Designing an antibody Fv against 8-oxo-dGTP diphosphatase

The starting design is an antibody Fv set against loops and helices of 8-oxo-dGTP diphosphatase from Chromatiales. Nothing here is measured: structures and binding outcomes alike are computed predictions.

Starting design: VH: EVQLVQSGAEVKKPGSSVKVSCKASGGIFSNYETSWVRQAPGQGLEWMGGIFPALDLTNYAQKFQGRVTITADESTSTAYMELSSLRSEDTAVYYCARPDETSPHRFQSWGQGTLVTVSS VL: NFMLTQPHSVSESPGKTVTISCTRSSGSILLYGVYWYQQRPGSAPTTVIYRNTQRPSGVPDRFSGSIDSSSNSASLTISGLKTEDEADYYCQSSDSSLFYHVFGGGTKLTVL

Target: METLKEANQAVVVCGILEDAQGRIFVARRGADQALAGYWEFPGGKAEPGESLEAAVCREFREELALELRVGEEIGRTPIPGNGILELVALRAWTDDESPVLTVHDRWCWVSPAEAPGLDLAPADIPLLEAFIAGRSA

Predicted structure:
């Protein structure tokens, strides 16, 4: 990489939303974006002074018009090719399953077993592994 | 829908370098990875590395680290693979490949292949 | 890093069914996904299965993919075998490093 230009370590946060049936929320990056066609756990960079919980709530509101309740951290992984930037997954829930797309072109709720039928972004795969392991343990 | 056209066959001496080009037409070049995959005679496919121009990201298979350089020219939609310190074992067909818009992990489009022969 | 292991060759008669295995050494083959390619002599590979089980348009439904999570392996199954299916078959998977890919060693299918 491919390194982003940020001088300090930056943290990217995402939300793994679970519904009552144990399905998880994923959205597909639009055709005009880098990583087009990858499915991901939505999120974005935390802003200076912003908690990870506040960041994930803000990103879901901005990108999907969803309001979240946020739980514990599920895991974190380095973003490949950038050893100082990491992706952190927070457990979350929403009462409103009607997203409004802005940067994504599709969304769905899938079981963790069905998720590999979608092309998940590589950085999200270790986070999905952590989510599944946490449910089993 | 994406067409990949590679440069022509080359004959090289041991110790030299080769640079193969791969010009894409159709699709958005910078938003997709272009990979290089080689195949020695009678052997299997071997991923060498790839470049994702929009992310300024280049990755190499460990076997080729230090000998391969992959670059791209976005203005011409062309990727390049340069392999240095050539040995007879580097005799192979070299392919470029990239995914389609709906399945970014799949190598849907392949170039025609470039035969590189390394002999004294 | 990881490896994908395939049998070197398989053979079977026309009309029969053949299965080609692909075992991933580390990381879940199910979650990281497996892709299958067919290659005939002198030609570039073409996709026959993507995302574990999906067929591209134009690939006959006698080609199918499956996953066995307990052995961390995938299988390509070709039923109703035809002489035109004689080719080399490769599995491919990736890891969490963005755009890091690995091919299996390939399986030569002979249709006798």
């Amino acid at each position: 990489m491919e390194t982003l230009k940020e001088a300090n370590q930056a943290v990217v946060v995402c939300g793994i939303l679970e519904d009552a049936q144990g399905r998880i929320f994923v959205a597909r990056r639009g055709a005009d974006q880098a990583l087009a066609g990858y499915w991901e756990f939505p999120g974005g960079k935390a802003e200076p002074g912003e908690s990870l919980e506040a960041a994930v709530c803000r990103e879901f509101r901005e990108e999907l018009a969803l309001e979240l309740r946020v739980g514990e951290e599920i895991g974190r992984t380095p973003i490949p090719g950038n050893g100082i930037l990491e992706l952190v997954a927070l457990r979350a829930w929403t009462d409103d399953e009607s997203p409004v797309l802005t940067v994504h072109d599709r969304w769905c709720w899938v079981s963790p077993a069905e998720a590999p039928g979608l092309d998940l972004a590589p950085a999200d795969i270790p986070l999905l592994e952590a989510f599944i392991a946490g449910r089993s343990a | 829908e994406v067409q990949l056209v590679q440069s022509g066959a080359e004959v090289k001496k041991p110790g030299s370098s080769v640079k193969v080009s791969c010009k894409a037409s159709g699709g958005i070049f910078s938003n997709y990875e272009t990979s290089w995959v080689r195949q020695a005679p009678g052997q299997g496919l071997e991923w060498m590395g790839g470049i994702f121009p929009a992310l300024d990201l280049t990755n190499y298979a460990q076997k080729f680290q230090g000998r391969v350089t992959i670059t791209a020219d976005e203005s011409t939609s062309t990727a390049y693979m340069e392999l240095s310190s050539l040995r007879s074992e580097d005799t192979a067909v070299y392919y470029c490949a990239r995914p389609d818009e709906t399945s970014p992990h799949r190598f849907q489009s392949w170039g025609q292949g470039t035969l590189v022969t390394v002999s004294s | 890093n990881f490896m994908l292991t395939q049998p070197h060759s398989v053979s079977e008669s026309p009309g029969k069914t053949v299965t080609i295995s692909c075992t991933r050494s580390s990381g879940s083959i199910l979650l990281y996904g497996v892709y299958w390619y067919q290659q005939r002599p002198g030609s570039a590979p073409t996709t026959v299965i993507y995302r574990n089980t999906q067929r591209p348009s134009g690939v006959p439904d006698r080609f199918s993919g499956s996953i066995d999570s307990s052995s961390n392996s995938a299988s390509l199954t070709i039923s109703g075998l035809k002489t035109e299916d004689e080719a080399d078959y490769y599995c491919q998977s990736s890891d969490s490093s963005l755009f890091y890919h690995v091919f299996g060693g390939g399986t030569k299918l002979t249709v006798l």

Binder residues carry H: or L: for the heavy or light chain and are numbered sequentially along each chain. Target residues have no prefix.

H:F52, H:L55 and L:F99 gather around the target's L35. The acidic D119 forms a salt bridge with L:R51 and a hydrogen bond with L:Y35, while H:P104 rests against both D119 and Y38. CDR-L1 lies along helical residues including P116, I125 and E129, and CDR-L3 meets P122 and P126.

Trial 1. H:R106->L, L:S97->D and L:F99->V are made together. The arginine has no stable target contact, the serine grazes P80, and the phenylalanine lies against L35. This variant is predicted to bind more avidly than the starting design, and it becomes the current lead. L:D97 settles against P80, while H:L106 and L:V99 have no lasting partner. L:L98 picks up L35, and L:L31 loses I132. No single mutation can be credited.

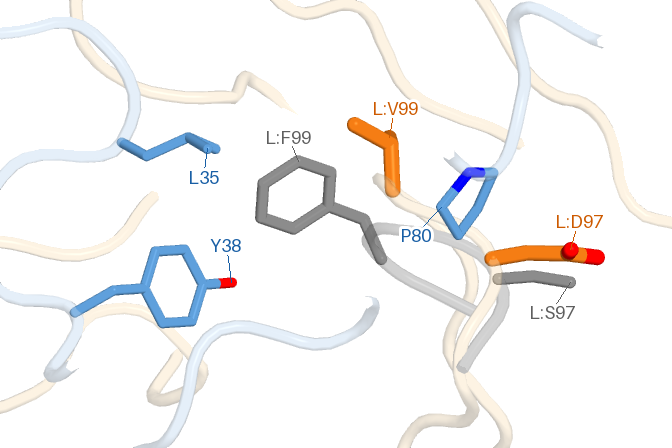
L:S97->D and L:F99->V near L35, Y38 and P80, with old side chains gray, new ones orange and target residues blue. The close-ups each come from a single predicted structure, whose polar contacts are dashed; only those that persist from model to model count as bonds in the text.

Trial 2. H:L57->I, H:S103->K and L:L98->T alter a leucine touching G81, a serine hydrogen-bonded to D119, and a leucine touching L35 and P122. They are predicted to render the binder far less potent at binding, so the current lead stays. The variant cannot be placed reliably on the target, and any of the mutations could be responsible.

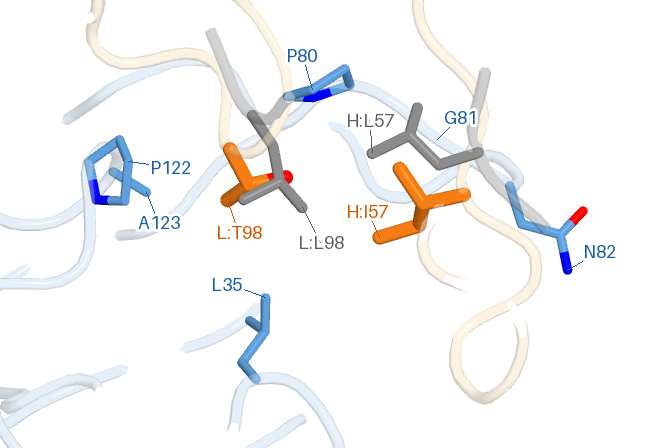
L:L98->T and H:L57->I, shown with the target's L35, G81 and P122.

Trial 3. Consider H:S103->R alone, which replaces the CDR-H3 serine bonded to D119. Predicted binding worsens greatly relative to the current lead, and no dependable binding mode emerges. A positive charge might seem suited to an aspartate, but this position probably has room only for a small side chain.

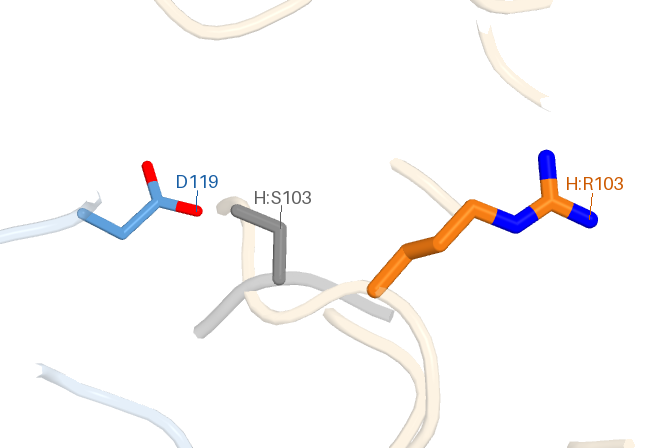
H:S103->R beside the target's D119.

Trial 4. H:N31->Y changes a CDR-H1 asparagine that hydrogen-bonds to the backbone of D32 and leans on Q33. The binder bearing it is expected to stick far worse than the current lead. Its placement is uncertain, but a bulky ring plausibly cannot reproduce the short amide's close approach to the target backbone.

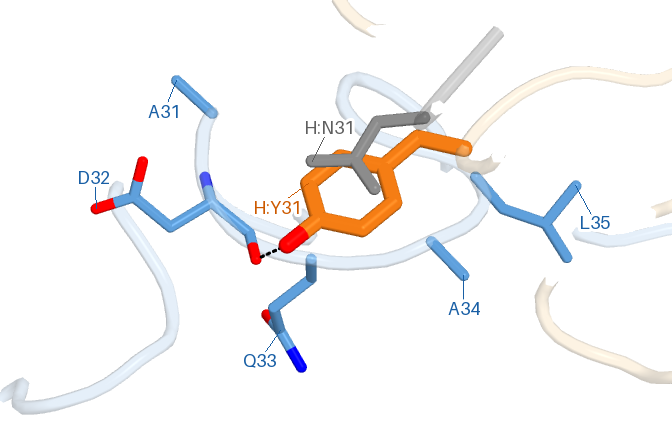
H:N31->Y with target residues A31 through L35.

Trial 5. H:H105->I replaces a CDR-H3 histidine lying against Y38 and P122. It would seem to leave predicted affinity far below that of the current lead. With no convincing complex to inspect, we can only infer that a branched, wholly nonpolar side chain is a poor substitute for the flat, polar ring.

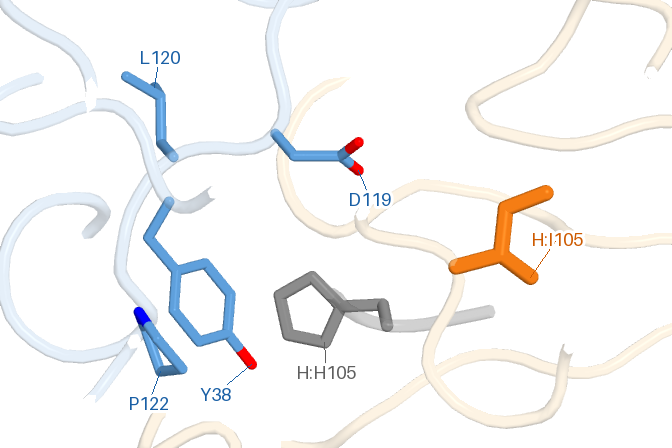
H:H105->I laid onto the earlier design's pose, near the target's Y38, D119 and P122.

Trial 6. L:Y35->A trims the tyrosine that hydrogen-bonds to D119. The variant is expected to bind far less avidly than the current lead, and it finds no well-defined position. Alanine lacks both the hydroxyl and the ring that holds it out, so D119 presumably loses a useful partner.

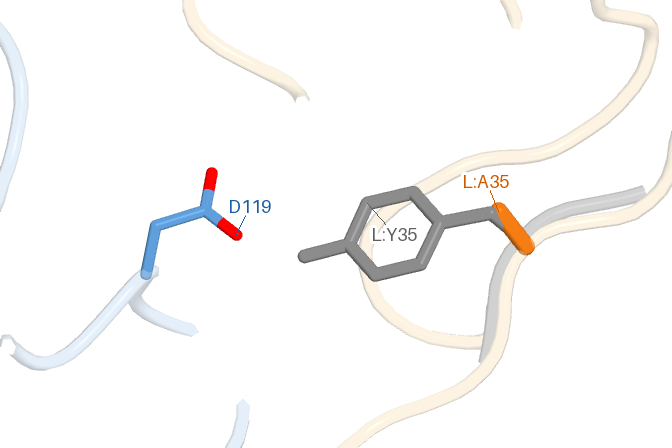
L:Y35->A superimposed on the earlier design's pose, with the target's D119.

Trial 7. H:L57->W enlarges the CDR-H2 residue touching G81. It renders the binder more potent in modelled binding, and this variant becomes the current lead. The tryptophan contacts L35 and N82, suggesting that its broad ring spans target loops that leucine cannot bridge. Elsewhere, H:I28 gains A31 and H:N31 gains a backbone-to-backbone hydrogen bond with A36, while H:F52 loses A34.

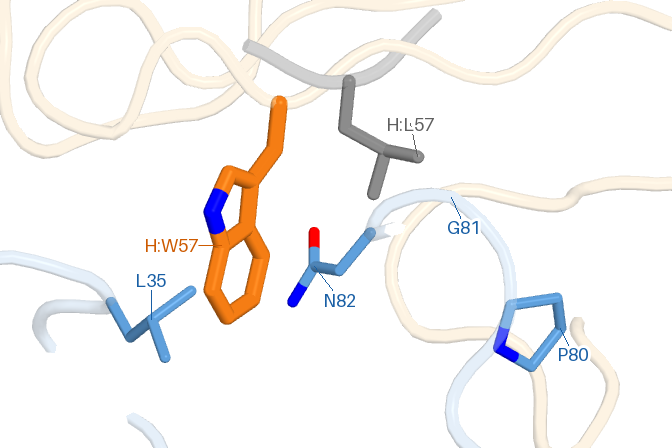
H:L57->W among the target's L35, P80, G81 and N82.

Trial 8. Consider H:T102->D, at a threonine that only brushes D119. It tends to worsen predicted binding, and the current lead is kept. The aspartate also just brushes D119, so repulsion between like charges is a plausible cause. Other shifts complicate that reading: H:W57 gains G81 and L:V99 gains P122, while H:H105 loses D119 and L:L31 loses I125.

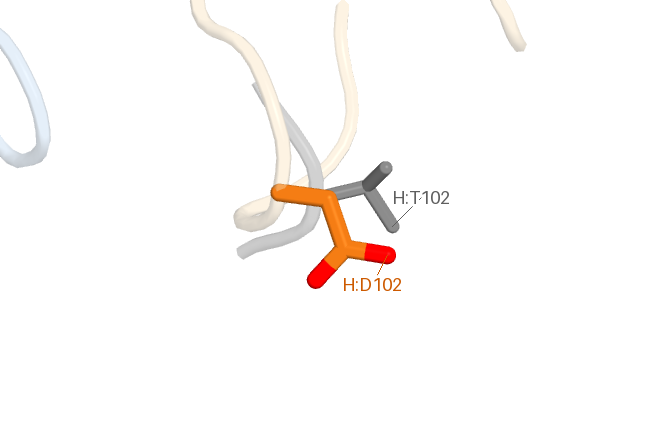
H:T102->D, with no target residue near enough to draw.

Trial 9. L:V99->F restores the original phenylalanine where valine makes no persistent contact. The binder bearing it is predicted to stick about as well as the current lead, which keeps its valine. The ring regains L35, but H:I28 loses A31 and H:N31 loses its packing against Q33 and A34. The gain may be offset, or this position may simply matter little.

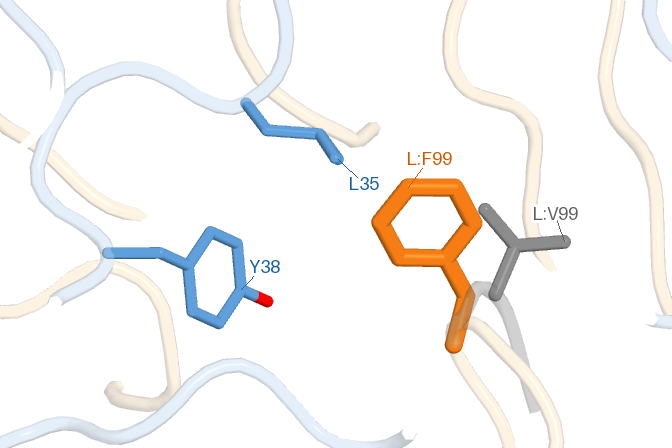
L:V99->F near the target's L35 and Y38.

Trial 10. H:P104->G, H:H105->R and L:D97->N come together. The proline touches G37, Y38 and D119; the histidine touches Y38, D119 and P122 and hydrogen-bonds to the L120 backbone; the aspartate touches P80. The combination would seem to leave computed affinity far below the current lead's, with no trustworthy arrangement on the target. Glycine may loosen CDR-H3, although this trial cannot separate the mutations.

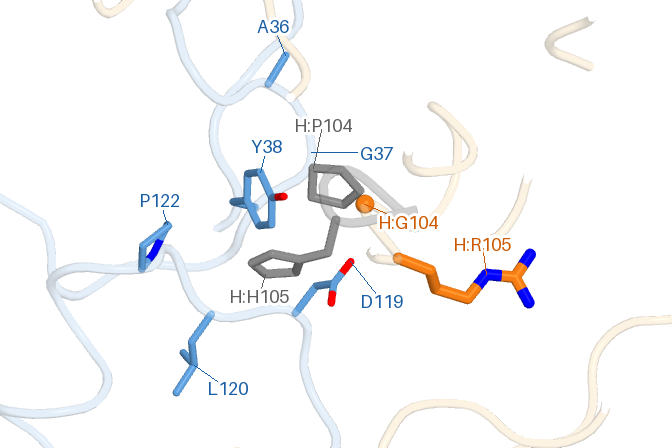
H:P104->G and H:H105->R with the target's G37, Y38, D119, L120 and P122.

Trial 11. L:L98->F changes a CDR-L3 leucine resting on L35. The variant is predicted to bind far less avidly than the current lead, and its contacts are unresolved. Both residues are hydrophobic, so shape probably matters here. That also fits trial 2, although threonine arrives there with other mutations.

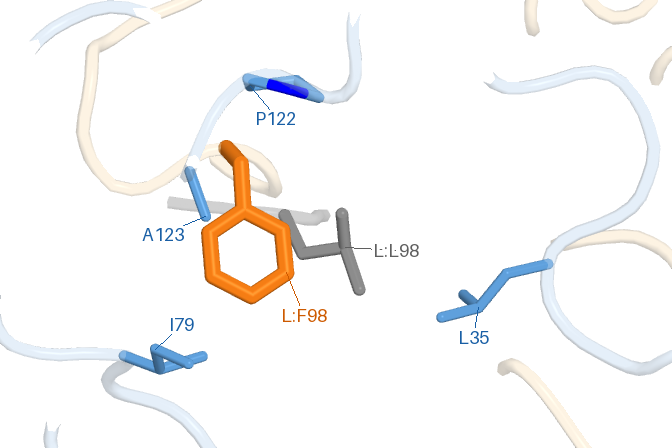
L:L98->F overlaid on the earlier design's pose, with the target's L35, I79, P122 and A123.

Trial 12. L:L30->Y replaces a CDR-L1 leucine lying on P116. It is predicted to render the binder less potent at binding than the current lead. Tyrosine keeps P116 and adds a hydrogen bond to the A113 backbone, so the contacts do not explain the decline.

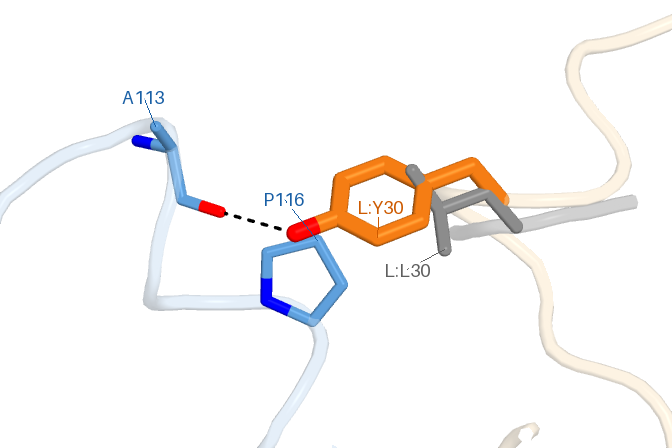
L:L30->Y beside the target's A113 and P116.

Trial 13. Consider H:Y32->P, at a tyrosine that contacts A36. Modelled binding worsens sharply against the current lead, and no reliable complex results. Proline removes the aromatic ring and restricts the backbone, which may also displace the neighbouring H:N31.

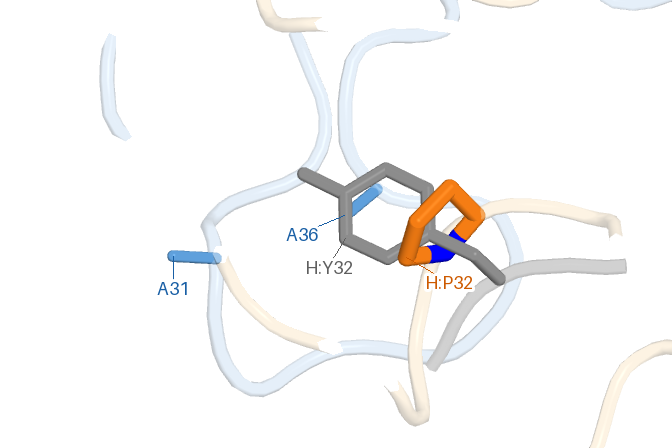
H:Y32->P with the target's A31 and A36.

Trial 14. H:N31->E changes an asparagine that now hydrogen-bonds to the backbones of A31 and Q33, touches Q33 and A34, and pairs its own backbone with that of A36. The binder bearing it is expected to stick far worse than the current lead, and its position is unsettled. As with tyrosine, the likely problem is a poor fit to the target backbone: glutamate is longer, and its charged side chain cannot donate hydrogen bonds.

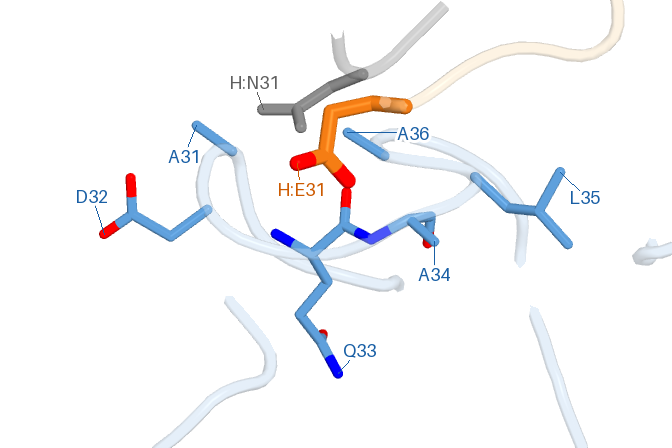
H:N31->E with target residues A31 through A36.

Trial 15. H:H105->R is now made alone, at the histidine that meets Y38, D119, P122 and the L120 backbone. It would seem to leave predicted affinity higher, and the variant becomes the current lead. Arginine keeps only Y38 and P122, while H:I28 loses A31 and H:N31 loses its bond to A36, so contacts do not account for the gain. A positive charge near D119, which isoleucine cannot offer, may help, although no salt bridge appears. The decline in trial 10 therefore probably involves H:P104->G, L:D97->N or the combination.

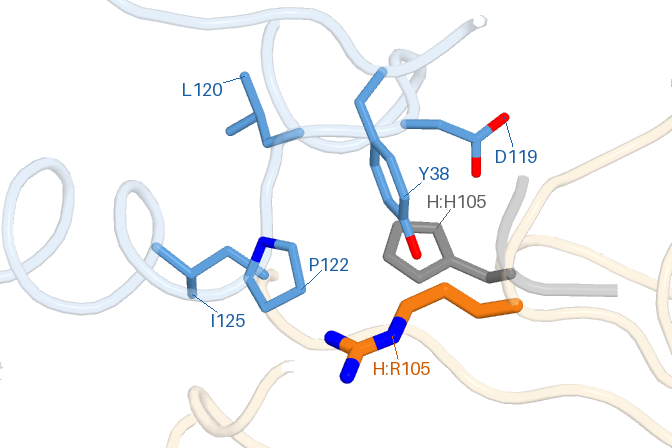
H:H105->R among the target's Y38, D119, L120, P122 and I125.

The best design is that of trial 15, which is predicted to bind far better than the start. It carries H:L57->W, H:H105->R, H:R106->L, L:S97->D and L:F99->V. Its interface is modelled with confidence, and H:W57 now rests on P80.

Final design: VH: EVQLVQSGAEVKKPGSSVKVSCKASGGIFSNYETSWVRQAPGQGLEWMGGIFPALDWTNYAQKFQGRVTITADESTSTAYMELSSLRSEDTAVYYCARPDETSPRLFQSWGQGTLVTVSS VL: NFMLTQPHSVSESPGKTVTISCTRSSGSILLYGVYWYQQRPGSAPTTVIYRNTQRPSGVPDRFSGSIDSSSNSASLTISGLKTEDEADYYCQSSDSDLVYHVFGGGTKLTVL

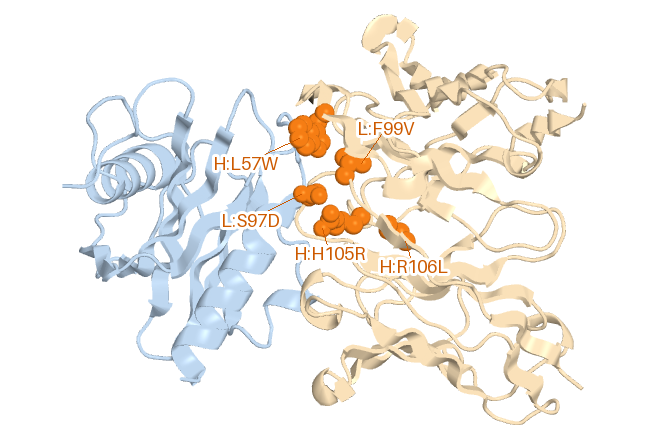
The whole final complex, with the target pale blue, the binder pale orange and side chains that differ from the start as orange spheres.

What does this target want? Around D119, the predictions favor hydrogen-bond donors and well-placed positive charge: the L:R51 salt bridge, a small serine at H:103, and arginine at H:105 lying against Y38 and P122, next to the retained H:P104. Around L35 and the P80 loop, they favor hydrophobic cover from H:F52, H:L55, a large aromatic at H:57 and leucine at L:98. On the helices, L:L30, L:L31 and L:Y32 supply further packing. The predictions also favor keeping H:N31, H:Y32 and L:Y35, although these are not among the final model's main contacts.

They disfavor a long basic residue at H:103, aspartate at H:102, isoleucine at H:105, tyrosine or glutamate at H:31, proline at H:32 and alanine at L:35. Aromatic bulk has to be judged site by site: it improves predicted binding at H:57, makes little difference at L:99, and weakens it at L:30 and especially L:98.